Substitutions in a minibinder against a Nocardia DUF4254 protein

The target is a DUF4254 domain-containing protein from Nocardia.

Target sequence: MDTDPVVVLEIERRRVELVMAIDDWVARSVPQHRLGATLHTETVGAVIDRLAESSVRAHHALMTLDAHDERLHGAWHHLAELADAYDDLVRDISAGRRRLPEW

Starting binder sequence: MPPLRKRVFEKTIKGLLKLGVHPSIILEFILVHFAPIIKSMSPDDKEELIDIFVKYGIADEKDAPLDRDMN

Here is the predicted structure of the unmutated complex.
């Protein structure tokens, strides 16, 4: 996929568009409208983008590093921390809104 | 598919659904952002990922062959 610069640009554009779309949908669905109001710096789109990036890095570490390498364990620990932070964020946003989405 | 990777996909889907994000946006987000991981998956692992998409309602039973044709 890196072999075609036009495809790479389109993928990067789409990644940005999807982050923005996620934030837009969250803002319409949750009256608090943006996470940045509670944390001041990050939206749901930004947090989930970091989670995805960390997942890709942890995957690459698994494919390239020895199973006993401290860097592999560190990468997966970092991913677990981000996953927990994401879960907490979703829970905080959802707590005053809906108990069960029926969509 | 490794349990931690499967867990991350499921957490991503469930959380975004709970926050009201449209299923088509969730599906595309996973495909675009996790593309390097997905490309490295065996056919069996990819089928497992499709099963997760179907389980959480972000893809339909009709989509697997069509998605393959488009890619």
């Amino acid at each position: 996929m890196d072999t075609d610069p036009v495809v790479v640009l389109e993928i990067e554009r789409r990644r940005v568009e999807l982050v923005m779309a996620i934030d837009d949908w969250v803002a319409r669905s949750v009256p608090q409208h943006r996470l940045g109001a509670t944390l001041h710096t990050e939206t749901v789109g930004a947090v989930i983008d970091r989670l995805a990036e960390s997942s890709v890095r942890a995957h690459h570490a698994l494919m390239t590093l020895d199973a006993h390498d401290e860097r592999l364990h560190g990468a997966w620990h970092h991913l677990a921390e981000l996953a927990d932070a994401y879960d907490d964020l979703v829970r905080d946003i959802s707590a005053g809104r809906r108990r069960l989405p029926e969509w | 598919m490794p349990p931690l990777r499967k867990r991350v996909f499921e957490k991503t889907i469930k959380g975004l659904l709970k926050l009201g994000v449209h299923p088509s946006i969730i599906l595309e987000f996973i495909l675009v952002h996790f593309a390097p991981i997905i490309k490295s998956m065996s056919p069996d692992d990819k089928e497992e990922l499709i099963d997760i998409f179907v389980k959480y309602g972000i893809a339909d039973e009709k989509d697997a062959p069509l998605d393959r044709d488009m890619n």

No experiment stands behind these structures or binding outcomes; all are computed predictions.

The first mutant, V21R, is a large predicted loss for binding relative to the starting design. The binder's V21 lies in the loop between helices 1 and 2, against target I22 and W25. With arginine there, no reliable bound structure emerges. A long, charged side chain probably suits this nonpolar patch poorly, and the starting design remains the incumbent.

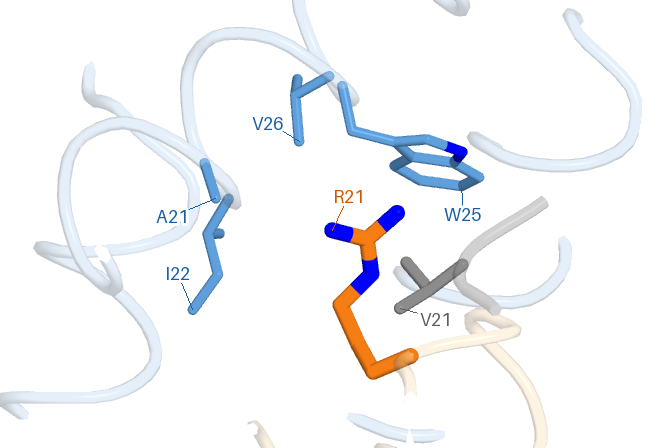
V21R beside target A21, I22, W25 and V26, with the old side chain gray, the new one orange and target residues blue. Throughout, dashed lines are the polar contacts of just the one model drawn; the description keeps to bonds found in a majority of the models.

The mutant with G15L and L17M shows a steep fall in predicted affinity. In helix 1, G15 only grazes target Y86 and V90, whereas leucine reaches target I48, L89 and V90. Binder T12 and L16 lose their backbone hydrogen bonds to target Y86, suggesting that the added bulk disturbs a close fit. Position 17 makes no steady contact with either side chain, although its effect cannot be separated.

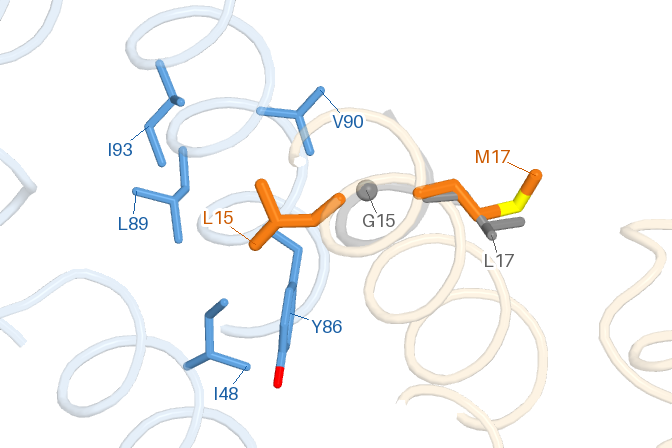
G15L and L17M with target I48, Y86, L89, V90 and I93.

With V8N and E28W present, the binder's hold is expected to loosen greatly. In the incumbent, V8 of helix 1 rests on target L79, while E28 of helix 2 meets target L18 and forms a salt bridge with R14. The mutant cannot be placed with confidence. Making a nonpolar contact polar or removing a charge pair could each be responsible.

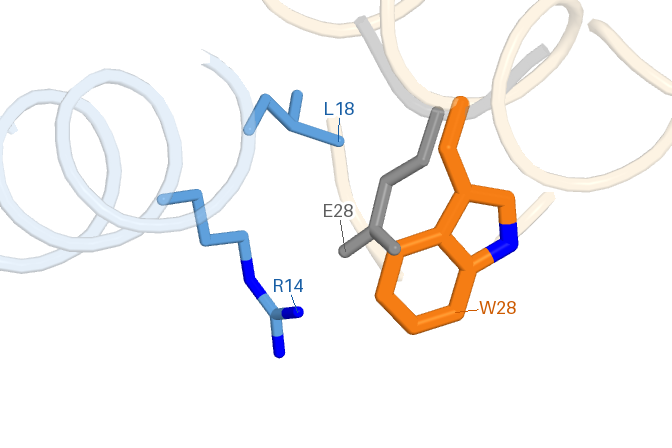
E28W with target R14 and L18.

Pairing H22I with E28W is a severe predicted loss. The binder's loop residue H22 normally lies against target W25, but this mutant has no dependable placement. Suspicion falls on E28W, which it shares with the previous mutant, though neither isolates that substitution.

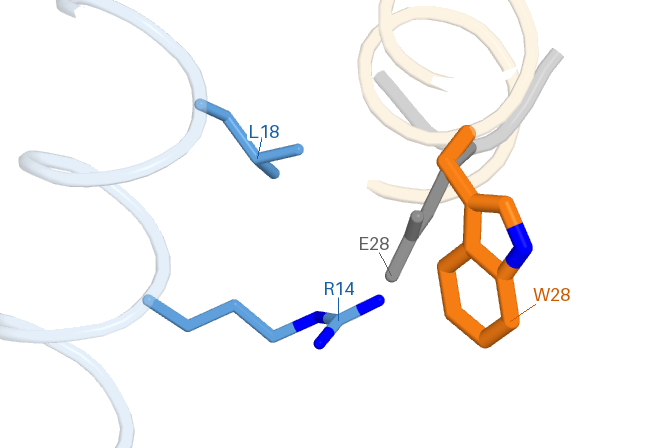
The E28W site beside target R14 and L18.

Mutant L17I gains predicted affinity and becomes the incumbent. Neither side chain at this helix 1 position steadily touches the target. Elsewhere, binder P2, L4 and K11 gain packing against target W76, A80 and Y86, respectively, while binder H33 leaves target A52. The benefit appears indirect, perhaps through the seating of helix 1.

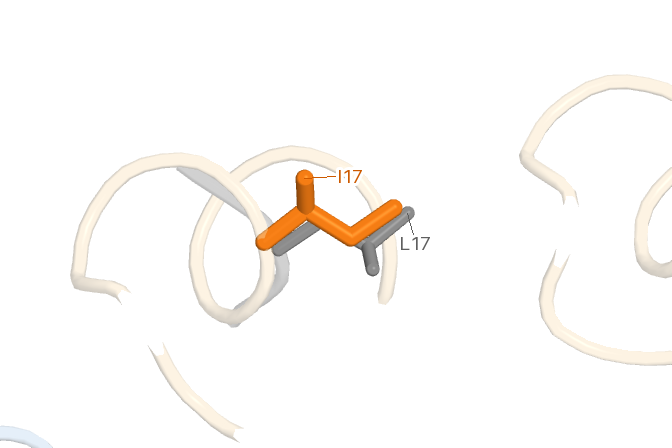
L17I, with no target residue near enough to be drawn.

When L19S and P36T are added, the modelled hold weakens sharply. Binder L19, at the end of helix 1, sits among target V26, V44, V90 and I93, and P36 of helix 2 touches target V56. No convincing complex is found for the mutant. A small, polar serine would leave that hydrophobic pocket unfilled, though replacing proline may also matter.

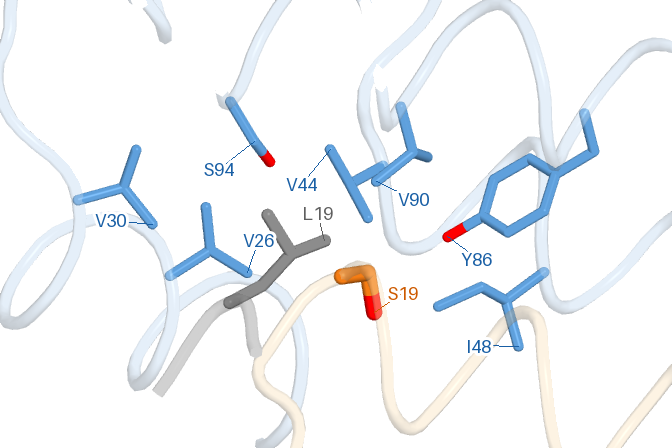
L19S amid target residues including V26, V44 and V90.

The combination of L19V and V21F is a large loss for computed binding. The incumbent's contacts, from L19 to its pocket and from V21 to target I22 and W25, give way to an uncertain placement. Both replacements are hydrophobic, so shape seems to count too: valine may be too short, phenylalanine too bulky, or both.

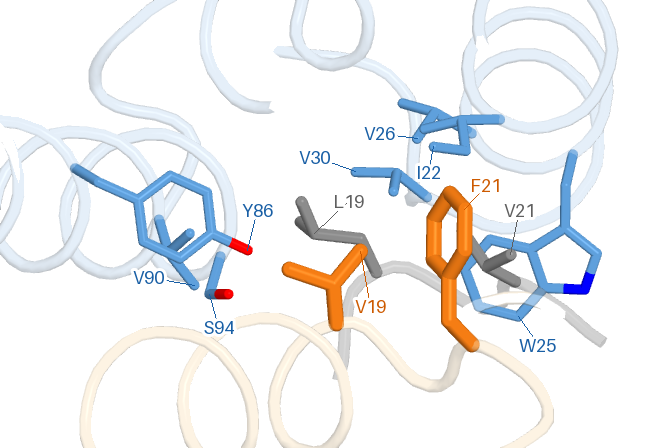
L19V and V21F with target residues including I22, W25, V26 and V90.

The mutant carrying G20N and H33R roughly matches the incumbent in predicted affinity and is set aside. Asparagine in the loop, like glycine, only brushes target W25 and S29. In helix 2, H33 contacts target R15; arginine adds salt bridges to target D49 and E53 but brings its positive charge close to R15. Attraction and repulsion may cancel.

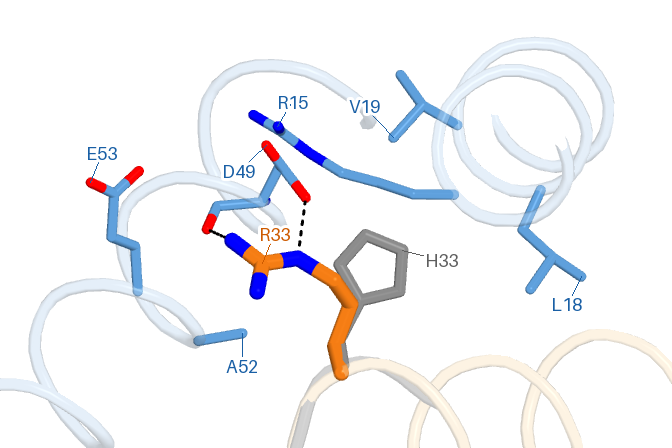
H33R with target residues including R15, D49, A52 and E53.

With I25V in place, the hold is expected to stay about the same, so isoleucine is kept. This helix 2 residue packs against target A21, whereas the shorter valine only skims that surface, and binder P2 loses target W76. Neither contact seems decisive.

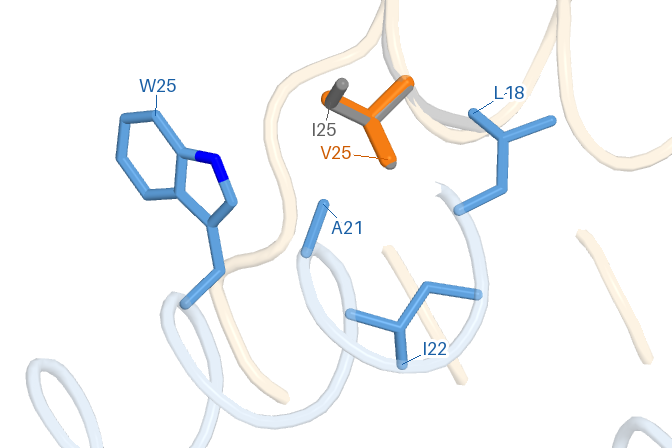
I25V with target L18, A21, I22 and W25.

K11L is a predicted gain for binding and joins L17I in the incumbent. The lysine in helix 1 lies against target Y86 and D87, with a backbone hydrogen bond to the former and a salt bridge to the latter. Leucine gives up those bonds but keeps the packing and extends it to target A83, while binder R7 gains a salt bridge to target D84. Better nonpolar coverage and the new charge pair plausibly outweigh what is lost.

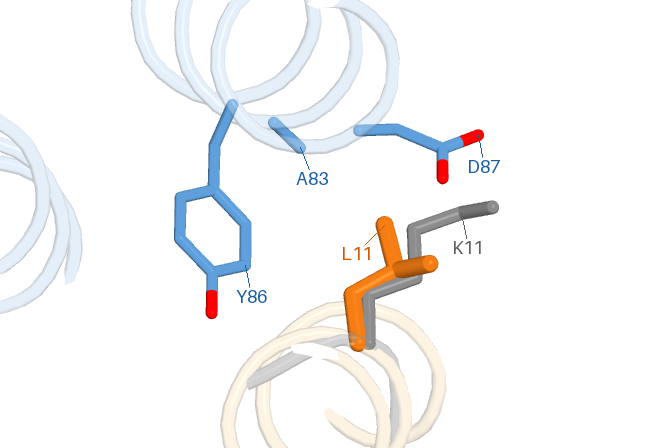
K11L with target A83, Y86 and D87.

The mutant with F53Q and D67I rises in predicted affinity, and both substitutions are carried forward. They lie in binder helices 3 and 4, without steady target contact before or after. Binder R7 gains a salt bridge to target D87, but the contacts do not reveal why, or which substitution helps.

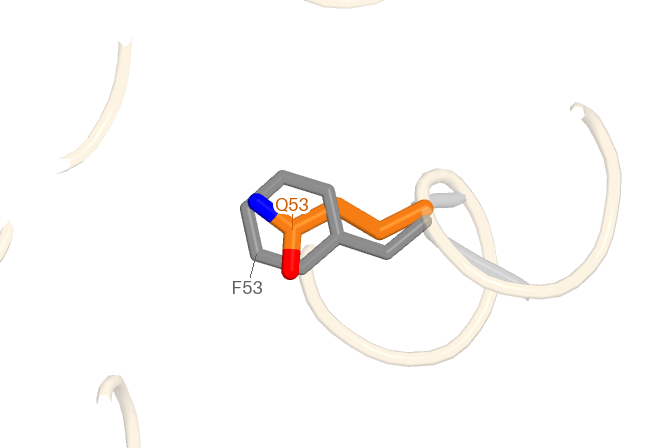
F53Q, with no target residue close enough to show.

Once G20E and F29L are introduced, the predicted hold loosens markedly. Binder G20 has a backbone hydrogen bond to target S29, which glutamate lacks. F29 in helix 2 spans target I22, I48 and A52, whereas leucine meets L18 and A52. The binder shifts, and its L4 trades target L79 and A80 for L62. Either substitution could drive this movement.

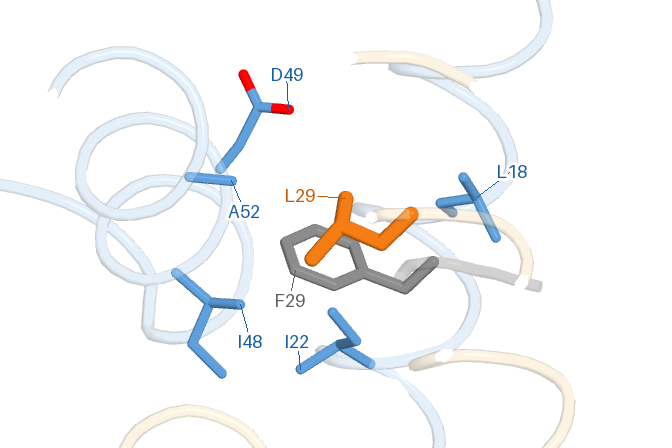
F29L with target L18, I22, I48, D49 and A52.

H22P makes little difference to predicted binding and is not retained. Proline lies against target W25 as histidine does, although binder G20, V21 and I25 lose their contacts with target S29, W25 and A21, respectively. The loop apparently tolerates some rearrangement.

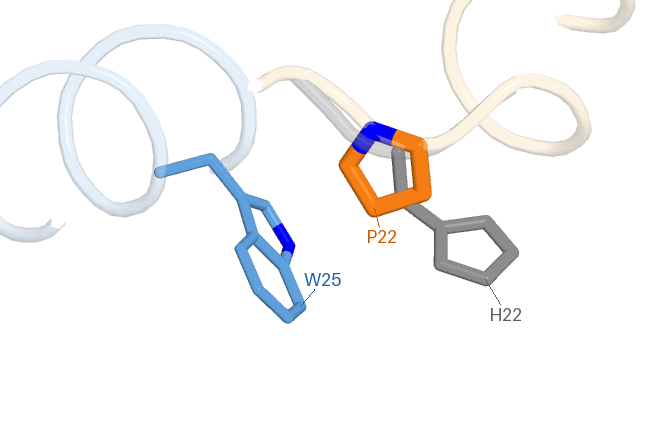
H22P beside target W25.

Mutant R5M is about level in predicted affinity, leaving the incumbent unchanged. Arginine in helix 1 donates a hydrogen bond to target H59, while methionine instead packs against target S55 and W76. The exchange seems to be an even one.

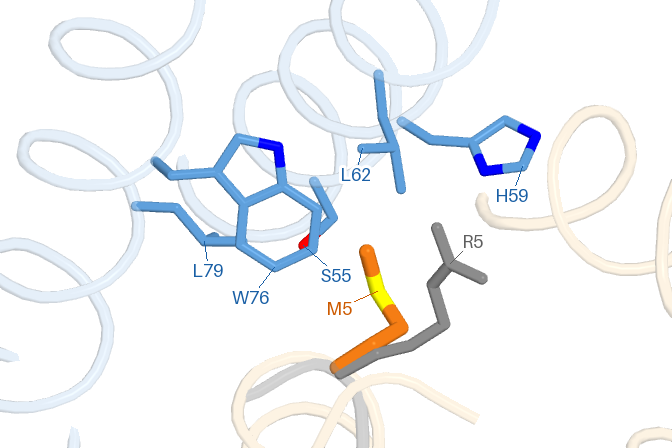
R5M with target residues including S55, H59 and W76.

Given H22L and F29A together, the modelled hold is essentially unchanged, and the incumbent stands. Leucine preserves the contact with target W25. Alanine gives up the phenylalanine's packing, but binder L16, V32 and H33 gain contacts with target I48, R14 and D49, respectively, which may compensate. The ring is thus dispensable in this setting, casting suspicion on G20E in the earlier pair without proving it responsible.

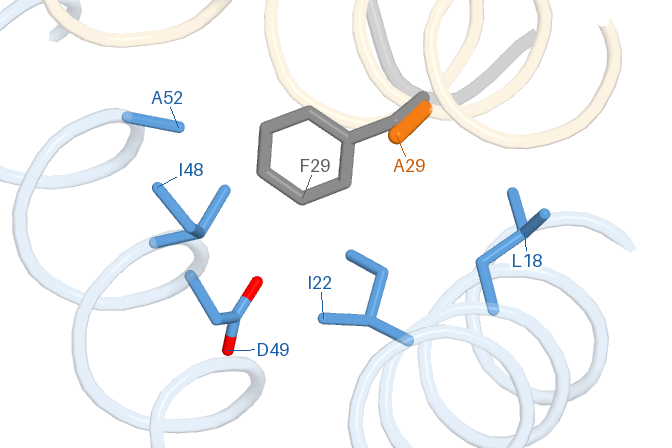
F29A with target L18, I22, I48, D49 and A52.

Combining R5M with F34Y is neutral for predicted binding, and neither is adopted. Methionine again exchanges target H59 for S55 and W76. Tyrosine in helix 2 covers target A52 and S55 just as phenylalanine does, so its hydroxyl appears to add little.

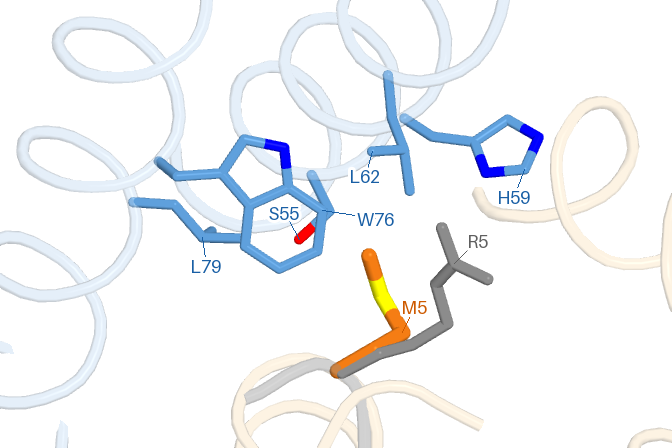
R5M beside target S55, H59, L62, W76 and L79.

The mutant with T12S and D69N shows about the same predicted affinity and does not displace the incumbent. In helix 1, threonine's packing against target I48 gives way to a backbone hydrogen bond with target Y86. Binder L16 picks up I48, perhaps compensating, while binder F29 loses target A52. Position 69 in helix 4 makes no steady contact either way.

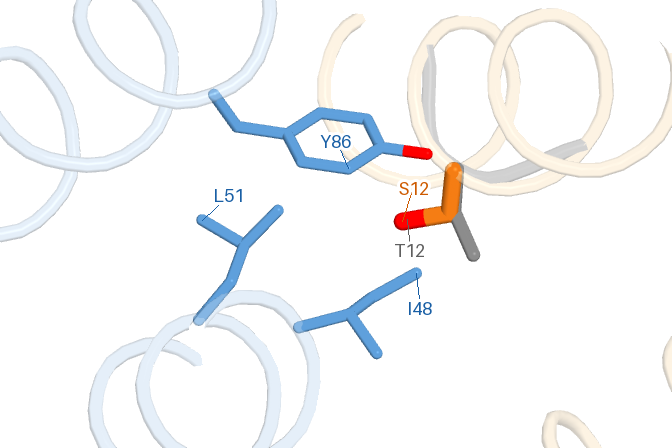
T12S with target I48, L51 and Y86.

The best design overall carries K11L, L17I, F53Q and D67I, and is predicted to bind far better than the start.

Final binder sequence: MPPLRKRVFELTIKGLIKLGVHPSIILEFILVHFAPIIKSMSPDDKEELIDIQVKYGIADEKDAPLIRDMN

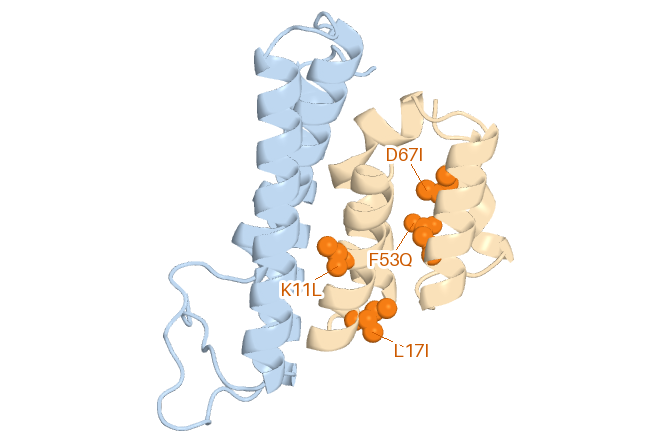
The final complex, with the target pale blue, the binder pale orange and side chains that differ from the start as orange spheres.

The predictions favor a binder that lays a largely hydrophobic face across the target's helices. Binder L4 and V8 cover the region of target L79, L11 meets target A83 and Y86, L19 fills the pocket at target V44, V90 and I93, and V21 rests on target I22 and W25. Along helix 2, F29, F34 and I37 continue the packing toward target A52, S55 and V56. Complementary charges accompany this face, with binder R7 opposite target D84 and D87, and binder E28 opposite target R14. Away from the interface, the predictions prefer I17 and the pair Q53 and I67.

Binder positions 5, 12, 22, 25, 33 and 34 accept some change without predicted benefit. The clearest thing to avoid is arginine at 21. On the less certain evidence of paired substitutions, the predictions also favor keeping 8 nonpolar, 15 small, 19 a leucine, 21 compact and 28 acidic, and avoiding G20E together with F29L.